This site, on a PIN domain-containing protein from Betaproteobacteria, asks a binder to fit a chemically mixed, mostly helical surface. Several alanines offer little more than methyl groups to pack against, a tyrosine and a phenylalanine add aromatic rings, and arginines, glutamines and an asparagine need either polar partners or water. The starting binder is a 73-residue minibinder that meets the site with two helices. All structures and all effects on binding described here are computed, not measured.

Target sequence: MAAFIDTNIMVYADDAAFPRKQAIAAALIAQRYTDGDAVISSQVMQEYYNAAVNKLKIEPAIAVERLQFFANFQVVSATPQLVIAATDLHRLRKLSFWDALILQAAITSGCDTLYSEDLNAGEIINGVKIVNPFAEESA

Starting binder: MTQREENQMILDLLYRALAEAEARVRRLARDPRATKAELRFAKTFAEIVANALPNKIKEAEEFERRRRASGEQ

In silico complex, binder last:
Amino acid sequence: MAAFIDTNIMVYADDAAFPRKQAIAAALIAQRYTDGDAVISSQVMQEYYNAAVNKLKIEPAIAVERLQFFANFQVVSATPQLVIAATDLHRLRKLSFWDALILQAAITSGCDTLYSEDLNAGEIINGVKIVNPFAEESA
Amino acid sequence: MTQREENQMILDLLYRALAEAEARVRRLARDPRATKAELRFAKTFAEIVANALPNKIKEAEEFERRRRASGEQ
């Protein structure tokens, strides 16, 4: 049961400004690493590095060490076929093209879950359930 | 779920994850068949969890201080 992890979750795991989200993200990454079924894409790795260095001001050497760790997950490469397939998601859904690429990577790799803060939580698209791990239950 | 209950649930998950990560590091460090790469990845994993834990503890403690100051029972 593979689960795709979106960029924001990787970034929150390093973001001390948001302790609740940092903690949830770290625990999620830990659980999926232990289960051996985490999936990301080359786009997630690219976006992580940019956010870590430019937004969070993490030293590049430390960000590279994180990328080397993340490379031990299953990494979906961007192919022309994946890009073209993502255009269908972009046209048919309320998604930015960049989000459509993330969702298409999860679909193509056979994930049953996509963890993301920004996508429509609760939807199931082509067998992938979108889950916002930061969503709070009503008190 | 109340905020206090959520705080405790998250801390419990992090403590469990950290204990498992540290146990893995200790096991690999004693294993003559473990590679340097395996040990390094286990240490990086433990670091990710360990970095999140103090920040969440501080947030949970600040929540409790605010709750008591506001008279919230």
């Amino acid at each position: 049961m593979a689960a795709f992890i979106d960029t924001n979750i990787m970034v929150y795991a390093d973001d001390a400004a948001f302790p609740r989200k940092q903690a949830i993200a770290a625990a999620l990454i830990a659980q999926r690493y232990t289960d051996g079924d985490a999936v990301i894409s080359s786009q997630v790795m690219q976006e992580y590095y940019n956010a870590a260095v430019n937004k969070l001001k993490i030293e590049p050497a430390i960000a590279v060490e994180r990328l080397q760790f993340f490379a031990n997950f299953q990494v979906v490469s961007a192919t022309p076929q994946l890009v073209i397939a993502a255009t269908d998601l972009h046209r048919l859904r309320k998604l930015s093209f960049w989000d459509a690429l993330i969702l298409q990577a999860a679909i193509t790799s056979g994930c049953d879950t996509l963890y993301s803060e920004d996508l429509n939580a609760g939807e199931i698209i082509n067998g992938v359930k979108i889950v916002n791990p930061f969503a709070e239950e009503s008190a | 779920m109340t905020q206090r209950e959520e705080n405790q649930m998250i801390l419990d998950l992090l403590y469990r994850a950290l204990a498992e990560a540290e146990a893995r590091v200790r096991r690999l460090a004693r294993d003559p068949r473990a590679t340097k790469a395996e040990l390094r990845f286990a240490k990086t994993f433990a670091e990710i969890v360990a970095n999140a834990l103090p920040n969440k503890i501080k947030e949970a403690e600040e929540f409790e201080r605010r709750r008591r100051a506001s008279g919230e029972q």

For methionine 1 to asparagine, the model expects binding to hold. The binder's Met1, in a loop, only grazes the target's C-terminal Glu137, Ser138 and Ala139, and Asn1 makes no lasting contact. There seems little to lose here, and the starting design stays.

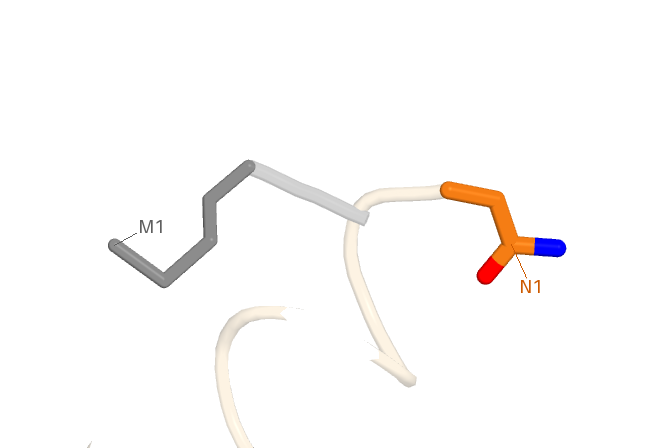
Methionine 1 to asparagine, with the old binder laid onto the new pose, the old side chain gray and the new one orange; target residues, blue in close-ups, are too distant to be drawn. Each close-up shows one of several predicted models, with close polar atoms joined by dashes; a bond that most other predictions lack is treated as absent in the text.

Against the starting design, the mutant with phenylalanine 41 to histidine and asparagine 55 to threonine ties on predicted affinity. Both positions are on helix 2. His41 keeps the packing against target Asn72, adds a hydrogen bond to it and reaches Phe69. Thr55 keeps the contact with target Pro19 and the hydrogen bond to Gln22, and adds Ala16. The extra contacts bring no net gain, and neither mutation is kept.

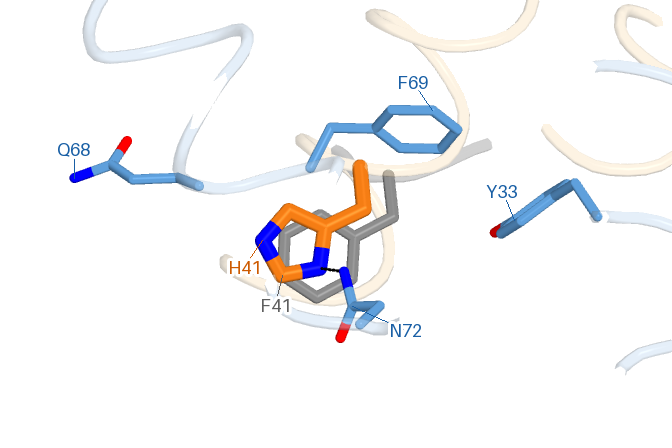
Phenylalanine 41 to histidine, with target Tyr33, Gln68, Phe69 and Asn72.

Here is the call for asparagine 51 to histidine: predicted binding is down. On helix 2, Asn51 only brushes target Gln22 and Arg66, whereas His51 forms a hydrogen bond to Gln22. The contacts do not explain the loss, and Asn51 stays.

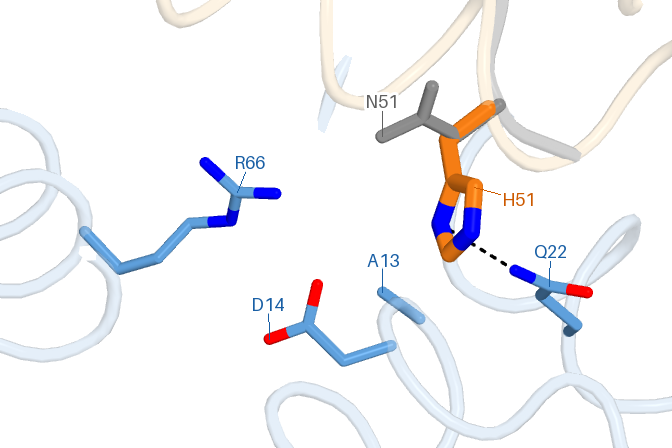
Asparagine 51 to histidine, with target Ala13, Asp14, Gln22 and Arg66.

Take lysine 56 to glutamate with glutamate 59 to isoleucine: the pair is predicted to hurt binding. On helix 2, Glu56 still lies against target Ala23 and gains a salt bridge to Arg20, while Ile59 keeps Arg20 but loses Pro19. Helix 1 picks up contacts, but binder Asn55 loses its hydrogen bond to target Gln22. The losses may outweigh the gains, though neither mutation can be blamed alone. Both are dropped.

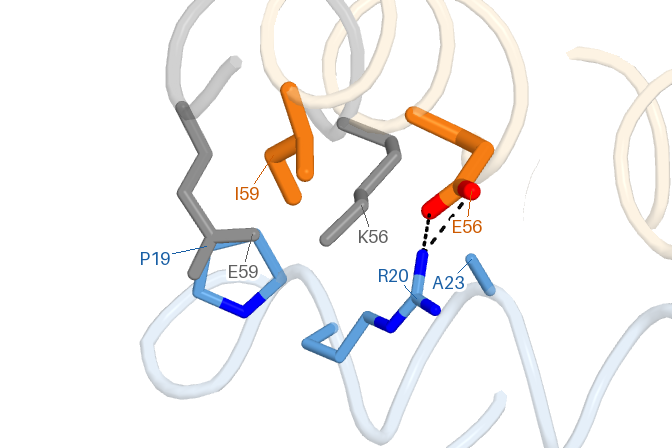
Lysine 56 to glutamate and glutamate 59 to isoleucine, with target Pro19, Arg20 and Ala23.

With the starting design as the baseline, alanine 17 to lysine plus proline 54 to alanine raises modelled affinity. On helix 1, Ala17 hardly reaches target Ala30, whereas Lys17 lies against Ala30 and Gln31 and hydrogen-bonds to the latter. Binder position 54 makes no stable contact either way, but replacing proline restores a backbone NH and may steady helix 2. Either mutation could be responsible, and both enter the best design so far.

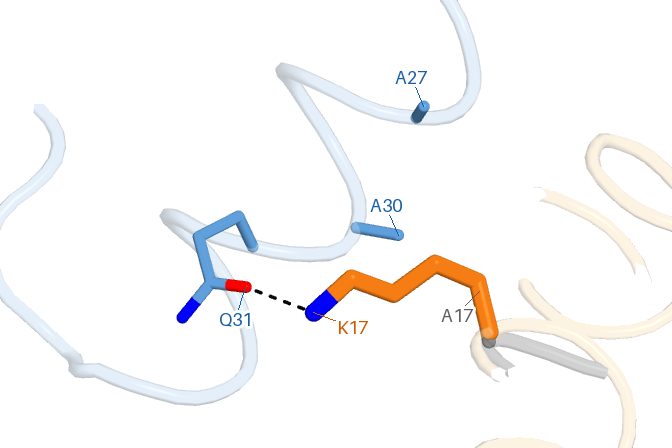
Alanine 17 to lysine, with target Ala27, Ala30 and Gln31.

Lysine 56 to glutamine versus the best design so far: the predicted advantage goes to the existing design. Lys56 rests on target Ala23, while Gln56 only skims Pro19, Arg20 and Ala23, and binder Ile10 loses target Ile24. Both mutants that replace this lysine fare worse, so its reach or positive charge may matter. Lys56 stays.

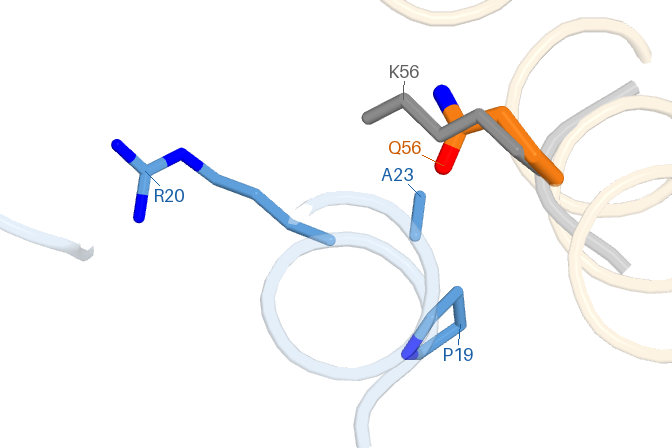
Lysine 56 to glutamine, with target Pro19, Arg20 and Ala23.

For phenylalanine 41 to asparagine, the model expects binding to rise. Phe41 sits against target Gln68, Phe69 and Asn72, which the smaller Asn41 scarcely reaches, and binder Asn55 loses target Ala16. Lost contacts do not explain a gain, but a small amide may suit this partly polar patch better than a ring does. Asn41 is carried forward.

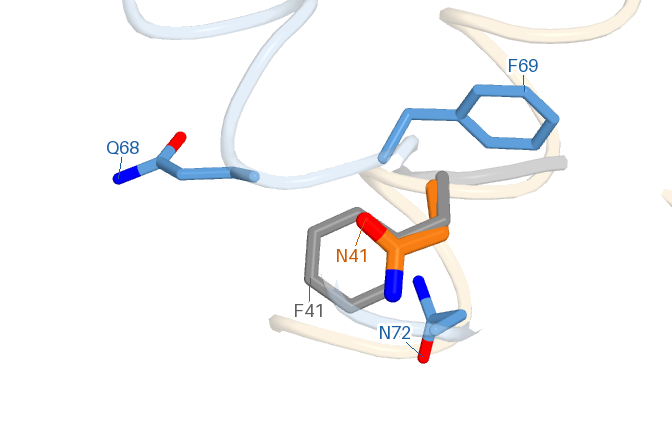
Phenylalanine 41 to asparagine, with target Gln68, Phe69 and Asn72.

Against the best design so far, the mutant with threonine 44 to arginine and isoleucine 48 to alanine loses heavily on predicted affinity. Thr44 and Ile48, a turn apart on helix 2, both press against target Arg66 and Phe69. The mutant cannot be placed reliably, so its contacts are unknown. Alanine removes hydrophobic bulk and arginine may repel Arg66, and either could be costly. Neither is kept.

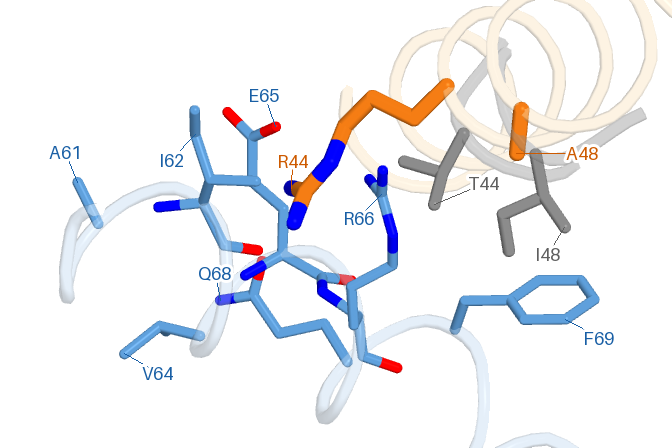
Threonine 44 to arginine and isoleucine 48 to alanine, laid onto the earlier design's pose, with target residues including Glu65, Arg66 and Phe69.

The call for methionine 1 to isoleucine is that computed binding is flat. Met1 has only a glancing contact with target Ala139, and Ile1 finds no regular partner. The binder's N-terminus again looks unimportant, and Met1 stays.

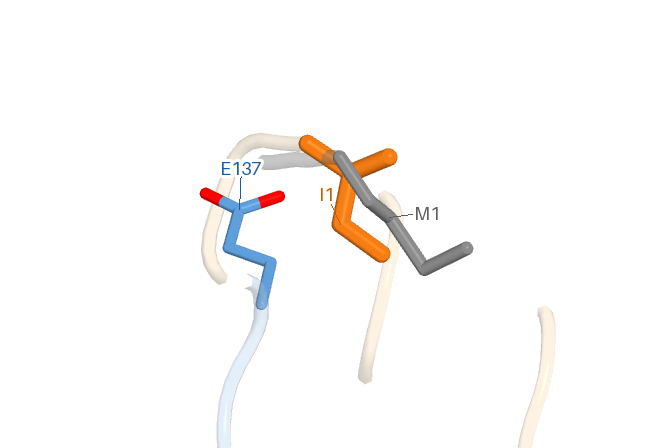
Methionine 1 to isoleucine, with target Glu137.

Consider glutamate 6 to histidine, which is predicted to hurt binding badly. On helix 1, Glu6 lies against target Arg20 and forms a salt bridge with it, while His6 hardly meets it. The mutation also removes a negative charge near target Glu136, but the salt bridge appears to be worth far more than that relief. Glu6 stays.

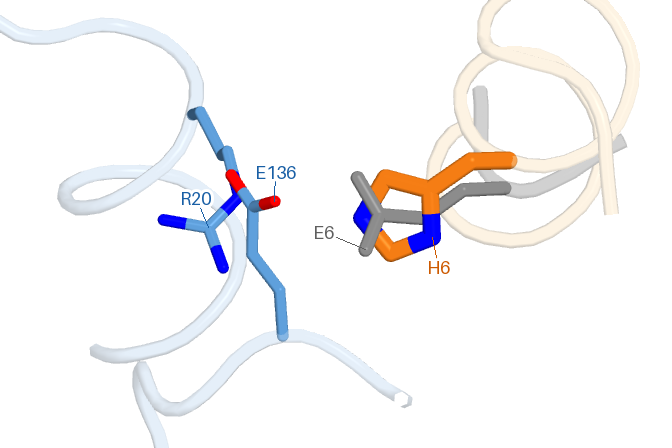
Glutamate 6 to histidine, with target Arg20 and Glu136.

Relative to the best design so far, glutamate 47 to phenylalanine with alanine 52 to valine sharply lowers modelled affinity. On helix 2, Glu47 forms a salt bridge with target Arg66, close to the like charge of Glu65, and Ala52 fits against target Gln22. The model finds no trustworthy arrangement for the mutant. Branched valine may crowd a close approach, or phenylalanine may sit poorly among charges. Both are discarded.

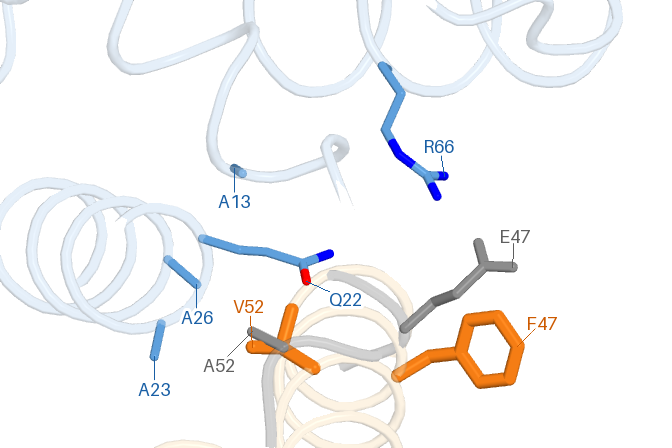
Alanine 52 to valine and glutamate 47 to phenylalanine, with target Ala13, Gln22, Ala23, Ala26 and Arg66.

Phenylalanine 45 to alanine versus the best design so far: a large predicted advantage to the mutant. On helix 2, Phe45 touches target Ala30, Tyr33 and Phe69, and Ala45 retains both aromatic partners. Binder Arg24 and Asn41 now reach Tyr33, and Lys17 shifts from target Ala30 to Ala27, while binder Ile10 and Leu14 lose target Ile24 and Ala27, respectively. Removing the ring plausibly lets the helices settle around Tyr33. This becomes the best design so far.

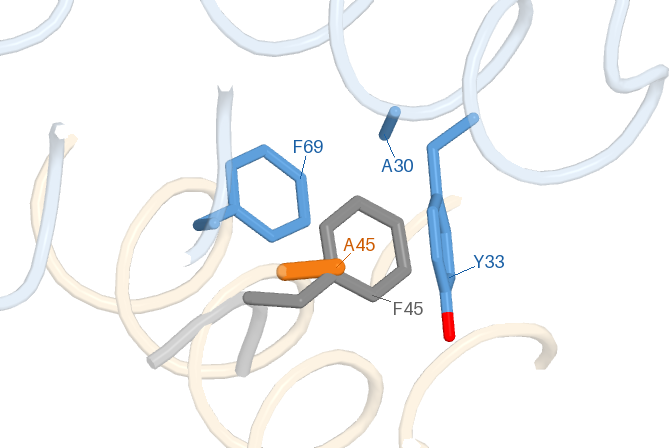
Phenylalanine 45 to alanine, with target Ala30, Tyr33 and Phe69.

For glutamate 47 to glutamine, binding is expected to hold. The neutral amide gives up the salt bridge to target Arg66 and makes no lasting contact in its place. That bridge apparently adds little, perhaps because water satisfies the charges about as well. Glu47 stays.

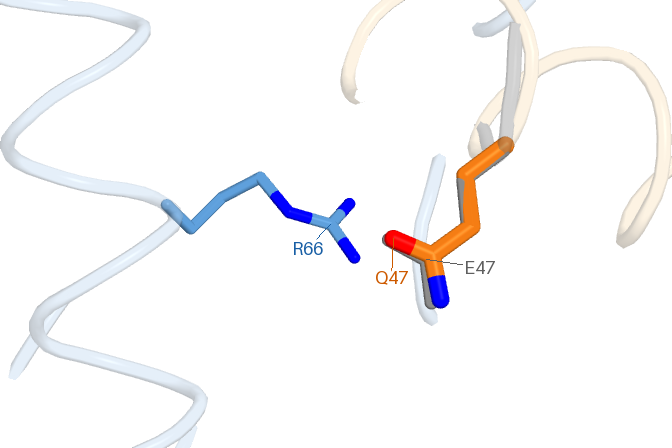
Glutamate 47 to glutamine, with target Arg66.

Against the best design so far, the arginine 40 to lysine mutant ties on computed affinity. On helix 2, Arg40 has no settled partner, and Lys40 only grazes target Glu65 and Gln68. Binder Asn41 gains a hydrogen bond to target Asn72 without evident benefit. This swap of positive charges at the rim is not kept.

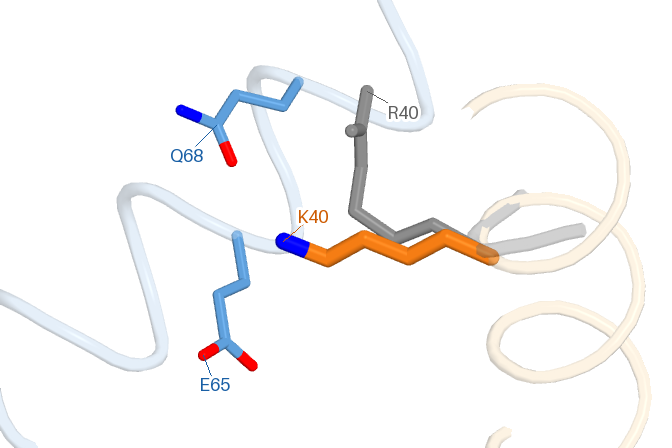
Arginine 40 to lysine, with target Glu65 and Gln68.

Here is the call for lysine 17 to arginine with glutamate 47 to arginine: predicted binding is flat. Arg17 still lies against target Ala27 and Gln31 but lacks the hydrogen bond. Arg47 replaces the salt bridge with a like charge near target Arg66. Unless the two effects cancel, neither polar interaction seems important. The design is unchanged.

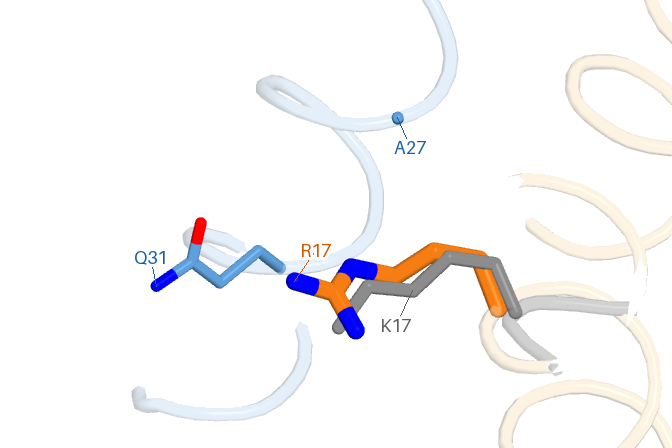
Lysine 17 to arginine, with target Ala27 and Gln31.

Take alanine 42 to glycine with glutamate 47 to aspartate: in the model, binding stays about the same. Binder position 42, on helix 2, hydrogen-bonds to target Tyr33 through its backbone, and glycine does so too. The shorter Asp47 loses the bridge to target Arg66, which again looks dispensable. Neither mutation is adopted.

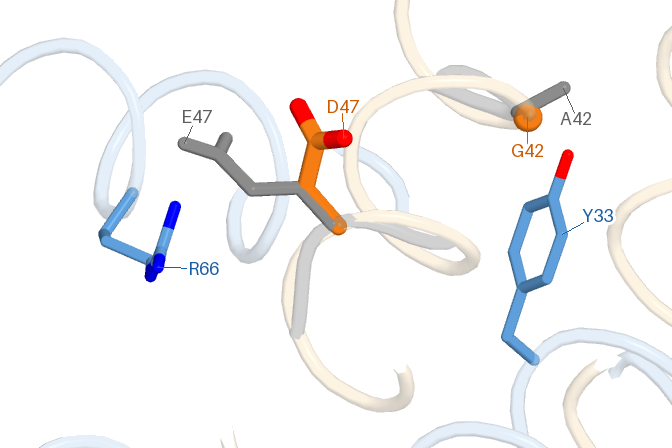
Alanine 42 to glycine and glutamate 47 to aspartate, with target Tyr33 and Arg66.

With the best design so far as the baseline, lysine 17 to alanine leaves predicted affinity about level. Ala17 loses the packing against target Ala27 and Gln31, along with the hydrogen bond. This hints that binder Ala54 contributed to the earlier joint gain, although the interface has since changed and the lysine may have mattered more then. Lys17 stays.

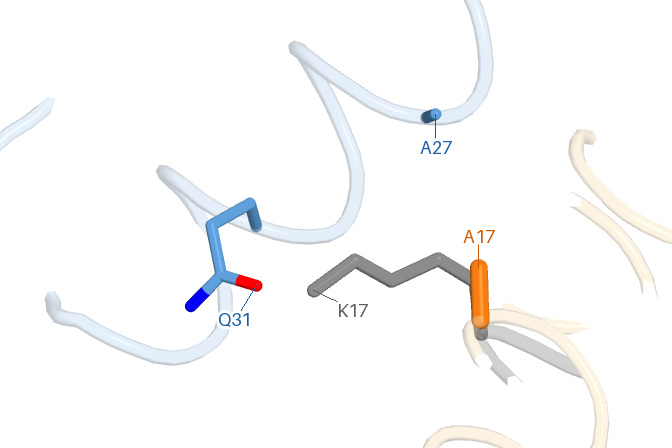
Lysine 17 to alanine, with target Ala27 and Gln31.

Alanine 45 to tryptophan with isoleucine 48 to tryptophan, versus the best design so far: a large predicted advantage to the existing design. Trp45 adds target Ala30 to Tyr33 and Phe69. Trp48 keeps target Arg66 and Phe69, loses Ala26, reaches Phe70 and hydrogen-bonds to Asp14. However, binder Asn41 and Ala42 lose their hold on target Tyr33, and binder Thr44 leaves Phe69. The large rings probably prop this part of helix 2 away from the target. Neither is kept.

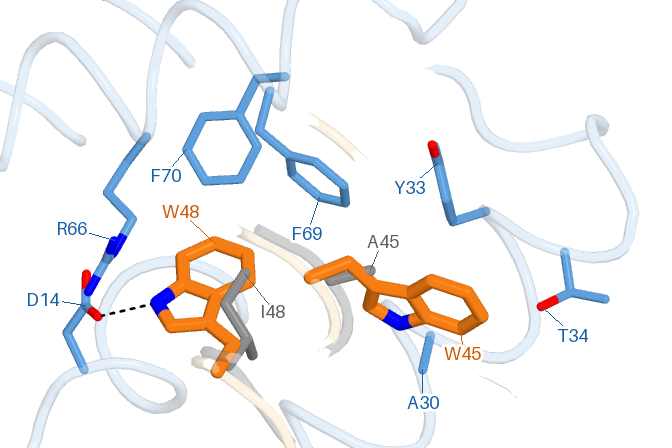
Isoleucine 48 to tryptophan and alanine 45 to tryptophan, with target residues including Asp14, Tyr33, Arg66 and Phe69.

The best design overall combines alanine 17 to lysine, phenylalanine 41 to asparagine, phenylalanine 45 to alanine and proline 54 to alanine. It is predicted to bind far better than the start, and its interface is modelled with confidence.

Final binder: MTQREENQMILDLLYRKLAEAEARVRRLARDPRATKAELRNAKTAAEIVANALANKIKEAEEFERRRRASGEQ

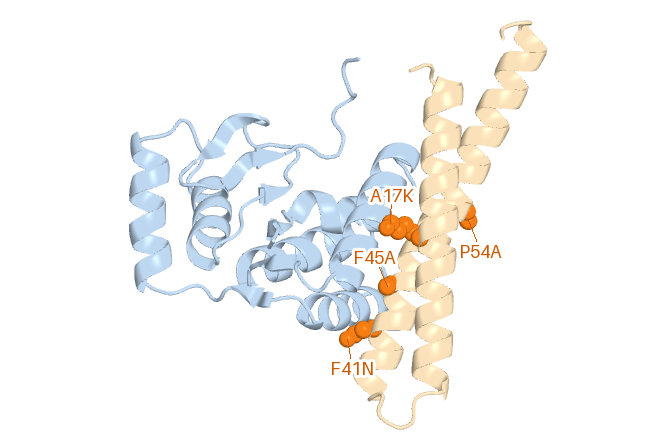
The whole final complex, with the target pale blue, the binder pale orange and the side chains that differ from the start as orange spheres.

The predictions favor a binder that meets the target's Tyr33 and Phe69 with compact side chains. Alanine at binder position 45 gives the clearest gain, and asparagine does better than phenylalanine at 41. Binder Arg24 and the backbone of Ala42 supply hydrogen bonds to Tyr33, while Thr44 and Ile48 provide medium-sized packing against Phe69. Further along, small binder Ala52 and polar Asn55 meet target Gln22. The case for preserving positions 44, 48 and 52 rests on double mutants only.

Near target Pro19 and Arg20, the predictions favor glutamate at binder position 6 for its salt bridge, and lysine at 56. The bridge from binder position 47 to target Arg66 appears optional, and positions 1, 17 and 40 tolerate the replacements tried. Alanine rather than proline at 54 is a reasonable choice for the helix, though its effect is not isolated. The changes to avoid are removing Glu6 or Lys56, placing tryptophans at 45 and 48 together, and pairing Arg44 with Ala48 or Phe47 with Val52. On this surface, a close fit appears to count for more than added bulk.